The target was an N-terminal phage integrase SAM-like domain-containing protein from Bacillota.

Target sequence: MTFADFIQLYMKDFEERVKPSTKANKVHPIELKIILFFGKKVLEGIKPTDVHKWQNELKNYRNKNSEGYSETYLRSINNQLTAIFNYAVKYYGLKENPCHKAGTSL

Starting nanobody, numbered sequentially along the chain: QVQLQESGGGLVQPGGSLRLSCAASGDTSSILVQGWYRQSPGKQRELVATITIGGTTHHVYSVKGRFTISRENAKNAWYLQMNSLKPEDTGVYYCHAAESLSSSSWGQGTQVTVSS

Co-folded model of the target and the binder:
Amino acid sequence: MTFADFIQLYMKDFEERVKPSTKANKVHPIELKIILFFGKKVLEGIKPTDVHKWQNELKNYRNKNSEGYSETYLRSINNQLTAIFNYAVKYYGLKENPCHKAGTSL
Amino acid sequence: QVQLQESGGGLVQPGGSLRLSCAASGDTSSILVQGWYRQSPGKQRELVATITIGGTTHHVYSVKGRFTISRENAKNAWYLQMNSLKPEDTGVYYCHAAESLSSSSWGQGTQVTVSS
Repeated sequence: MTFADFIQLYMKDFEERVKPSTKANKVHPIELKIILFFGKKVLEGIKPTDVHKWQNELKNYRNKNSEGYSETYLRSINNQLTAIFNYAVKYYGLKENPCHKAGTSL
Repeated sequence: QVQLQESGGGLVQPGGSLRLSCAASGDTSSILVQGWYRQSPGKQRELVATITIGGTTHHVYSVKGRFTISRENAKNAWYLQMNSLKPEDTGVYYCHAAESLSSSSWGQGTQVTVSS
């Protein structure tokens, strides 16, 4: 199953556990950055090197005003990805969380 | 390749409503994020709303509470319900489909004019 297939299952379970306002305010911006990078990858094939590459792409992003993401926002995005993979390890048979060996360059 | 076609634009009075539709064809299974953007004369194209494959929506502050993005996966279509329209909402509205951080597709645009 792809990461995009998994995130649909994850988001369904998340929605059942949280209030709608919490879902709308906390999840969408982070989900967007994660989904667009990992979405087409096979879940079990995502490696620490993929996570590191993703972290570097976010760290190097600049908007039209040459502004990058804050360190706090980057840390929050990384924590969200870590939580998603922890869920996959716990409930969906993933052997290990690739975020644990990717380092924290964010 | 994904092809996008907008419909539903037009002329409307302040306070009025319009519903924009985007129909996608081609490799639609590759789409991860669907959205609407707009461009006013003399300004850059700006985000209006997005919906992810996970079902989470986002609306920019200026349209929150007035515009609602929605999706029909069975039809490969998404919509923008625009209520309480204001003159500053005037512009060309584009649907957008993102397949990755570096790959996306745009529609040709539909004109929305809010004028008394």

All structures and effects on binding were predicted by computer rather than measured.

The mutations L32G and V33I were predicted to render the binder far less potent at binding the target. In CDR1 of the starting design, Leu32 lay against the target's Ile35, Leu36 and Gly39, while Val33 met the target's Leu32 and Leu36. The mutant could not be placed reliably on the target. Glycine probably left this hydrophobic patch uncovered, although the larger isoleucine may also have contributed.

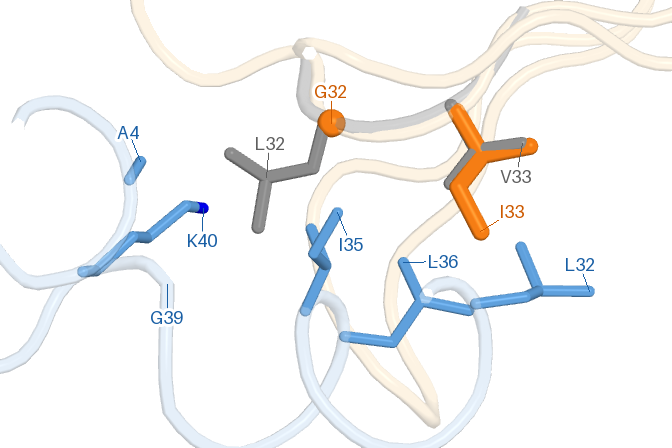
L32G and V33I are laid onto the earlier pose near target Leu32, Ile35 and Leu36, with old side chains gray, new ones orange and target residues blue. These views use one predicted model apiece and draw its polar contacts as dashes; the text counts only contacts that most of the models share.

When L101Q was applied to the starting design, predicted binding stayed about flat. In CDR3, glutamine rested on the target's Leu36 and Phe37 as leucine had, but the backbone hydrogen bond to Leu36 disappeared. Elsewhere, the binder's Leu32 reached target Lys40, and its Thr56 lost a backbone hydrogen bond to target His28. Position 101 apparently tolerated a polar tip, but the mutation was not kept.

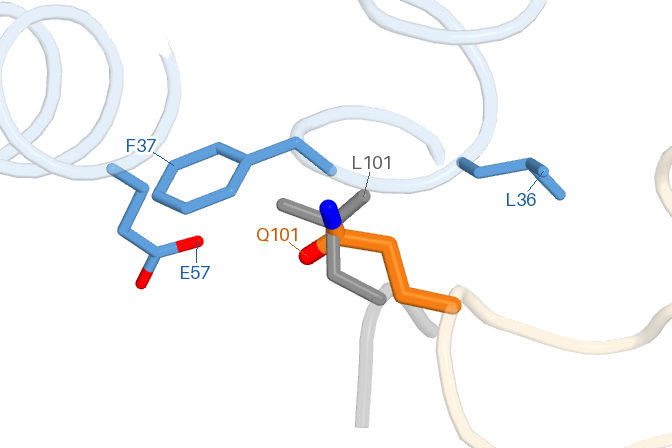
L101Q is shown beside target Leu36, Phe37 and Glu57.

Against the starting design, L32W with L101Q likely lost on binding by a wide margin. No dependable complex emerged. Because L101Q alone had been neutral, suspicion fell on the tryptophan, whose rigid double ring may not have fitted where leucine had nestled against target Ile35, Leu36 and Gly39.

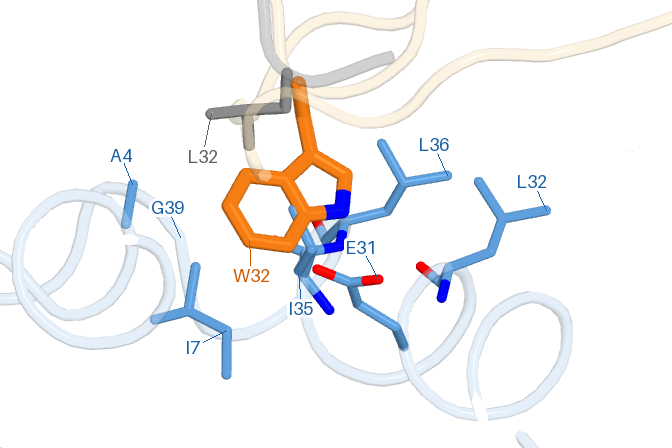
L32W is laid onto the earlier pose near target Ile35, Leu36 and Gly39.

T52R with A98L appeared to impair predicted binding severely. Thr52 in CDR2 had contacted the target's His28 and hydrogen-bonded to its Glu31, while Ala98 in CDR3 only grazed target Leu36. Arginine might have paired with the glutamate, but the mutant had no reliable binding orientation. Either enlarged side chain could have crowded the interface.

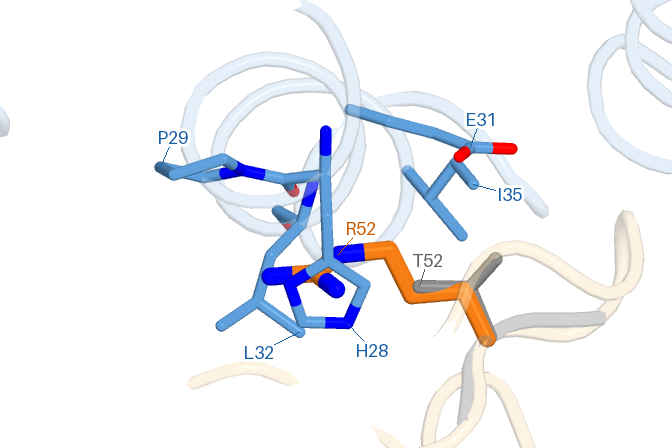
T52R is laid onto the earlier pose near target His28, Glu31 and Ile35.

T56Y and L101I were predicted to render the binder more potent, and this mutant became the best design so far. The binder shifted on the target. In CDR2, Thr56 had hydrogen-bonded to target His28 and Glu31, whereas Tyr56 lay across Gln8, Met11 and Glu15 and hydrogen-bonded to the last. Tyrosine suits such a mixed surface, offering a ring for packing and a hydroxyl for the carboxylate. Position 101 moved from target Leu36 and Phe37 to Glu57, Leu58 and Tyr61.

The binder's Ser29 and Leu32 also engaged target Lys40, although Leu32 left Ile35 and Gly39, and framework Gln44 lost its hydrogen bond to target Lys64. With so much rearranged, neither mutation could be credited alone. Both were carried forward.

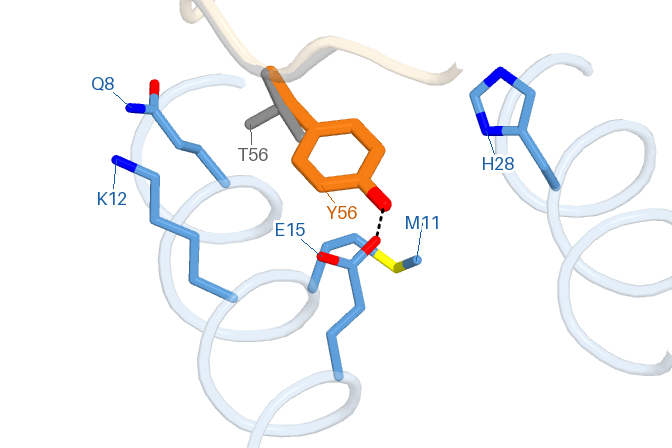
T56Y is shown near target Gln8, Met11 and Glu15, with the old binder laid onto the new pose.

When T52S and S100F were applied to this design, predicted binding went down sharply. Thr52 had been resting on the target's Ile35, and Ser100 in CDR3 had only brushed target Leu36. The mutant yielded no trustworthy complex. Serine removed a methyl group from a hydrophobic contact and phenylalanine added considerable bulk to the loop, so either could have been responsible.

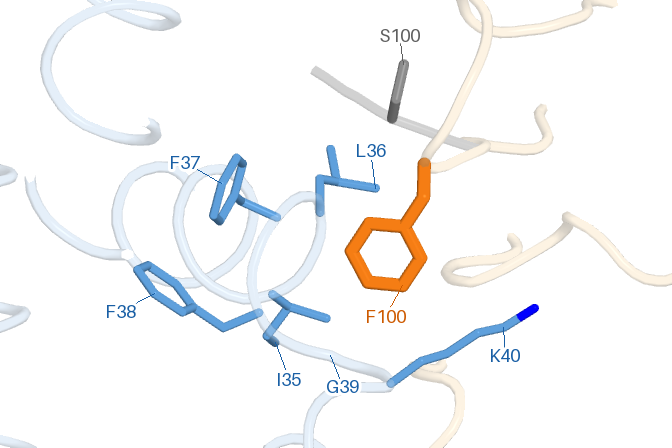
S100F is laid onto the earlier pose near target Leu36, Phe37 and Lys40.

Against the best design so far, T28I with Y56S likely lost on binding. Position 28 in CDR1 made no lasting target contact as either residue. Ser56 gave up the tyrosine's contacts with target Gln8, Met11 and Glu15 and hydrogen-bonded to Glu31 instead. The binder shifted, recovering several starting contacts, including that of Thr52 with target Glu31, while its Ser29 and Leu32 released target Lys40. This partial reversion suggested that the tyrosine had helped hold the newer orientation.

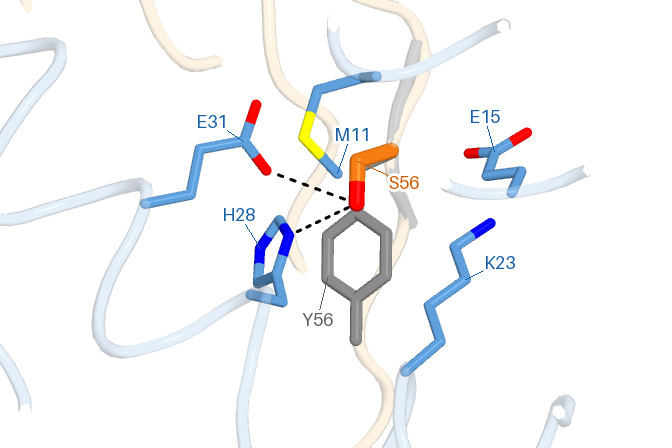
Y56S is shown near target Met11, Glu15 and Glu31, with the old binder laid onto the new pose.

S30N appeared to have little effect on predicted binding. Ser30 in CDR1 had made only glancing contact with the target's Lys40, and the longer asparagine formed a hydrogen bond with it. Such a bond may gain little on a protein surface, where both partners can bond to water instead. The mutation was not kept.

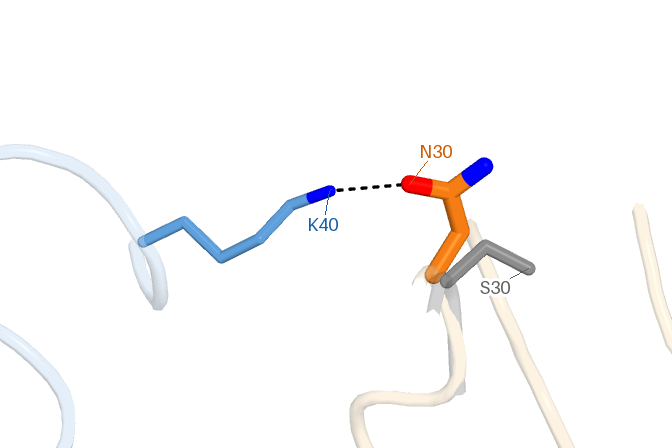
S30N is shown beside target Lys40.

S30D and H58N were predicted to render the binder less potent. Asp30 formed a salt bridge with the target's Lys40. In CDR2, however, His58 had lain against target Ala24 and His28, whereas Asn58 touched only Val27, and the binder's Thr50 lost its hydrogen bond to His28. The loosened hold on His28 plausibly outweighed the new charge pair, though the mutations were not tested separately.

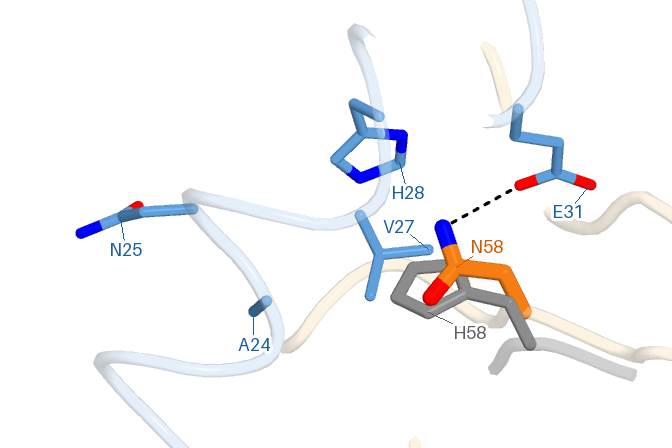
H58N is shown near target Ala24, Val27 and His28.

When L32Y and S100A were applied to the best design so far, predicted binding fell steeply. The mutant found no convincing position on the target. The binder's Leu32 had fitted against target Leu36 and Lys40, where an aromatic ring may have been too bulky. Alanine removed the hydroxyl of Ser100, which had scarcely reached the target, but an effect on the loop could not be excluded.

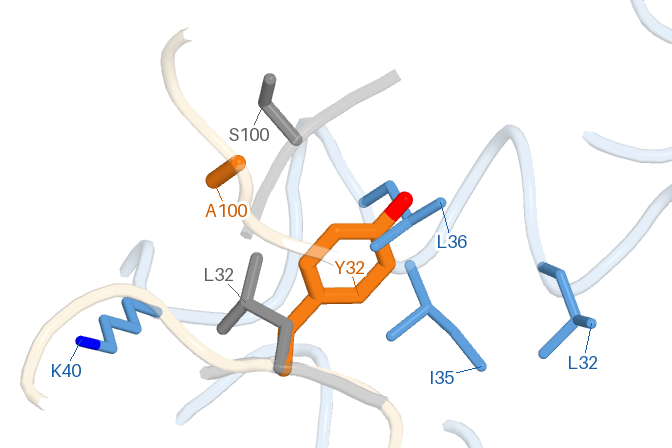
L32Y and S100A are laid onto the earlier pose near target Leu36 and Lys40.

Against the best design so far, T50L with Y56F likely lost heavily on binding. The resulting complex was too uncertain to interpret. Each mutation removed a hydroxyl from CDR2, where Thr50 had hydrogen-bonded to the target's His28 and Tyr56 to its Glu15. Keeping a ring at position 56 did not make up for the two changes, which suggested that at least one bond mattered or that leucine fitted poorly.

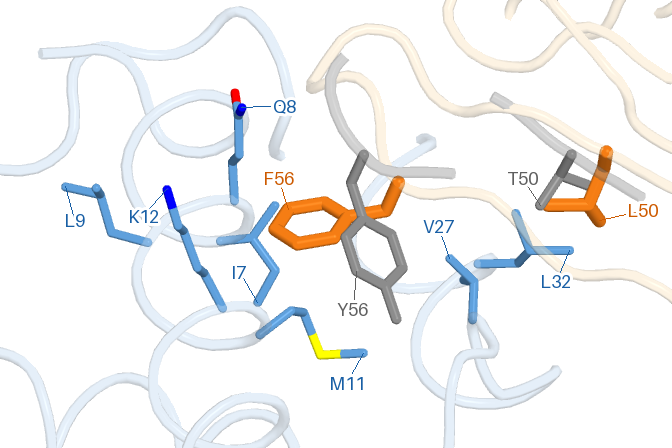
Y56F and T50L are shown near target Gln8, Met11, Val27 and Leu32.

Y56A appeared to impair predicted binding. Alanine only skimmed the target's Gln8, leaving no packing on Met11 and no hydrogen bond to Glu15. As a single mutation, it showed that the tyrosine side chain itself contributed to the modelled interface, probably by reaching a helix that a short residue could hardly touch.

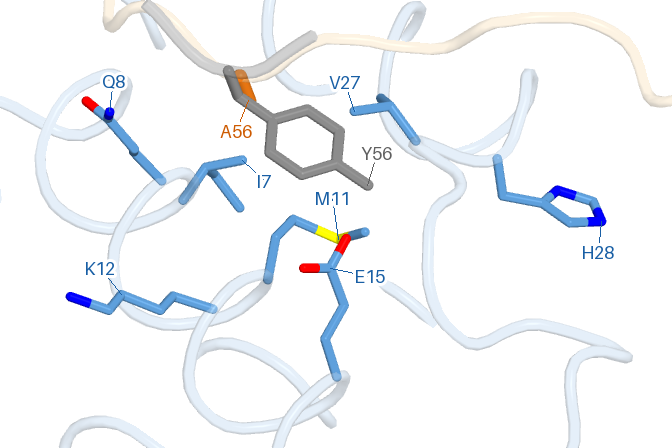
Y56A is shown near target Gln8, Met11 and Glu15.

S100R was predicted to render the binder far less potent. The mutant could not be positioned with any certainty, although Ser100 had made only marginal contact with the target's Leu36. That contact did not explain so large an effect. Arginine may have been too long for the site, or may have disturbed the shape of CDR3.

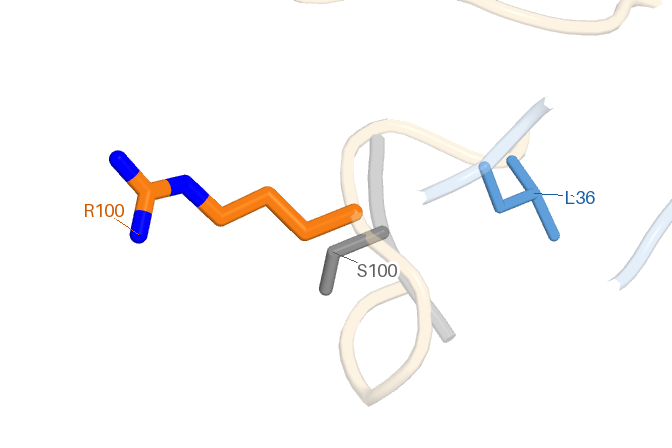
S100R is laid onto the earlier pose beside target Leu36.

When S100P was applied to the best design so far, predicted binding also dropped sharply. Again there was no reliable complex. Proline is compact, but it restricts the backbone and lacks an amide hydrogen. Since every replacement of Ser100, large or small, had occurred in a much poorer mutant, the serine may have supported the loop's conformation more than it gripped target Leu36.

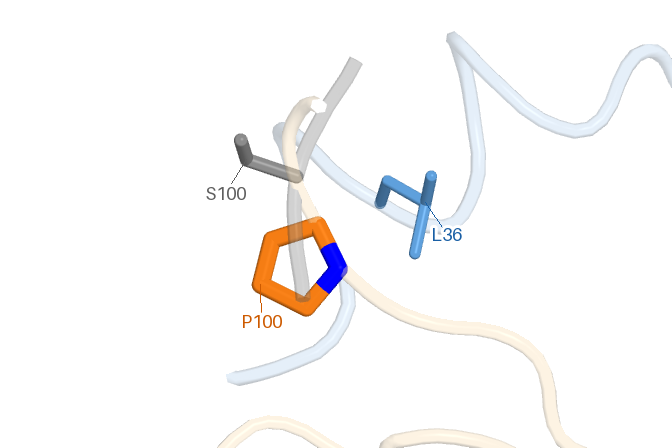
S100P is shown beside target Leu36.

Against the best design so far, L32W with H58L likely lost badly on binding. No credible arrangement of the two proteins was found. The mutations altered both Leu32, which sat on target Leu36 and Lys40, and His58, which sat on target Ala24 and His28. The result matched those of the earlier mutants with an aromatic residue at binder position 32, though the loss of histidine could have added to it.

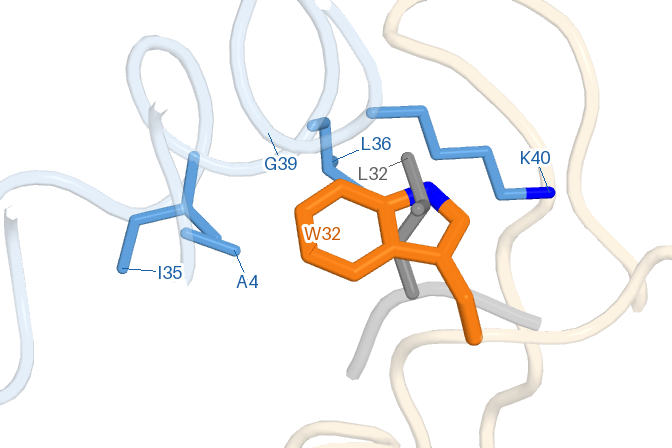
L32W is shown near target Ile35, Leu36 and Lys40.

T52I appeared to improve predicted binding, and the mutant became the best design so far. Isoleucine kept the threonine's contact with the target's Ile35 and extended it to Gln8. Nearby, the binder's Gly55 and Tyr56 gained backbone hydrogen bonds to Gln8, and Tyr56 also reached target Lys12. The threonine had no hydrogen bond to the target in this orientation, so a similarly branched but larger, nonpolar side chain probably filled the space at little cost and settled CDR2 against the helix.

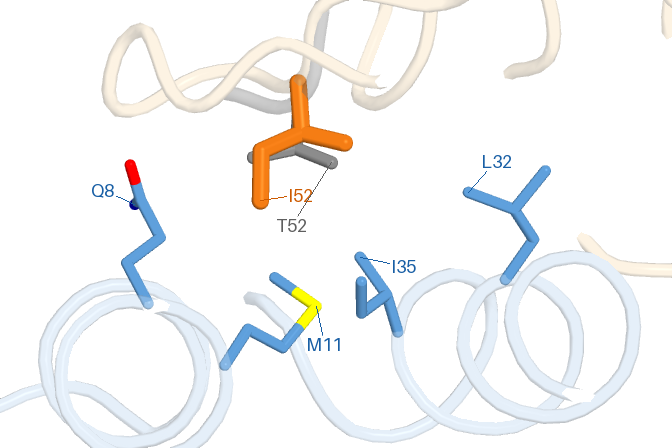
T52I is shown near target Gln8, Met11, Leu32 and Ile35.

Y56I and H58Y were predicted to render this design far less potent. Ile56 still touched the target's Gln8 and Met11, but lost the contact with Lys12 and the hydrogen bonds to Gln8 and Glu15. Tyr58 kept the contact with target His28 and added Val27. The binder's Ile52 and Gly55 both let go of Gln8. Hydrophobic packing at position 56 seemed a poor substitute for the tyrosine's polar network, although the larger ring at position 58 may have shared responsibility.

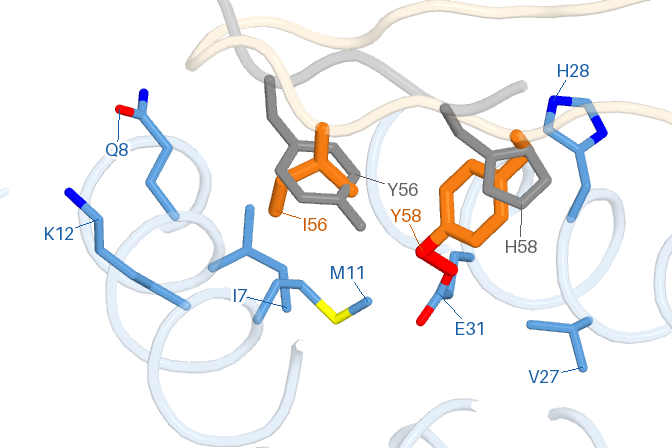
Y56I and H58Y are shown near target Gln8, Met11, Val27 and His28.

When L32V and I52G were applied to the best design so far, predicted binding went down. Val32 stayed on the target's Leu36 but exchanged Lys40 for Ile35. Gly52 made no persistent contact, leaving the space by target Gln8 and Ile35 unfilled, and the binder's Tyr56 lost its backbone bond to Gln8 and its contact with Lys12. This undid much of what T52I had added, making glycine the likelier cause, though valine was not tested alone.

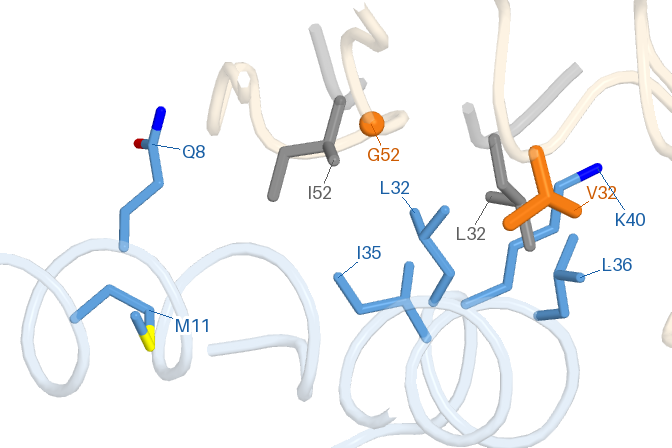
L32V and I52G are shown near target Gln8, Ile35, Leu36 and Lys40.

The best design overall carried T52I, T56Y and L101I. It was predicted to bind far better than the starting nanobody, with moderate confidence in the modelled interface.

Final sequence: QVQLQESGGGLVQPGGSLRLSCAASGDTSSILVQGWYRQSPGKQRELVATIIIGGYTHHVYSVKGRFTISRENAKNAWYLQMNSLKPEDTGVYYCHAAESISSSSWGQGTQVTVSS

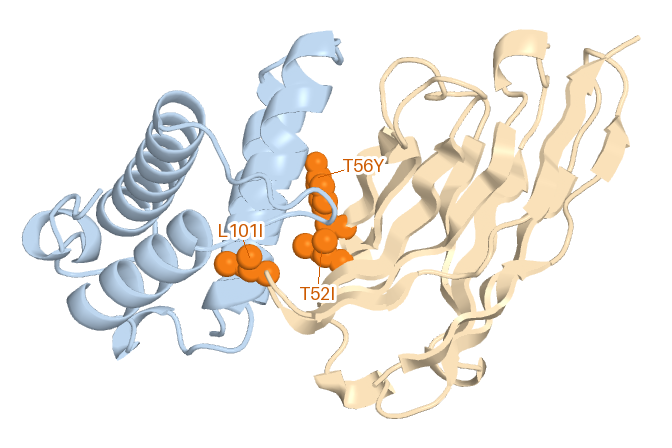
The whole final complex is shown with the target pale blue, the binder pale orange and the side chains that differ from the start as orange spheres.

For this target, the predictions favored a CDR2 that combined close packing with hydrogen bonds. Position 56 did best with tyrosine, covering target Gln8, Met11 and Lys12 and bonding to Glu15, and position 52 with a branched hydrophobic residue against Gln8 and Ile35. Thr50 and His58 were best left on target His28. In CDR1, medium-sized aliphatic residues were favored, with Leu32 on target Leu36 and Lys40, and Val33 on target Leu32 and Leu36. In CDR3, Ala98 met target Leu36 and Ile101 met Leu58, though position 101 seemed more tolerant. The framework also took part, through Val60 and Tyr61 near target Asn25 and a salt bridge from Lys64 to target Glu15.

The predictions argued against replacing Tyr56 or Ser100. On evidence from paired mutations, they also disfavored glycine or aromatic rings at binder position 32, and very small or long, charged residues at position 52. Extra polar contacts from position 30 to target Lys40 brought no evident predicted gain.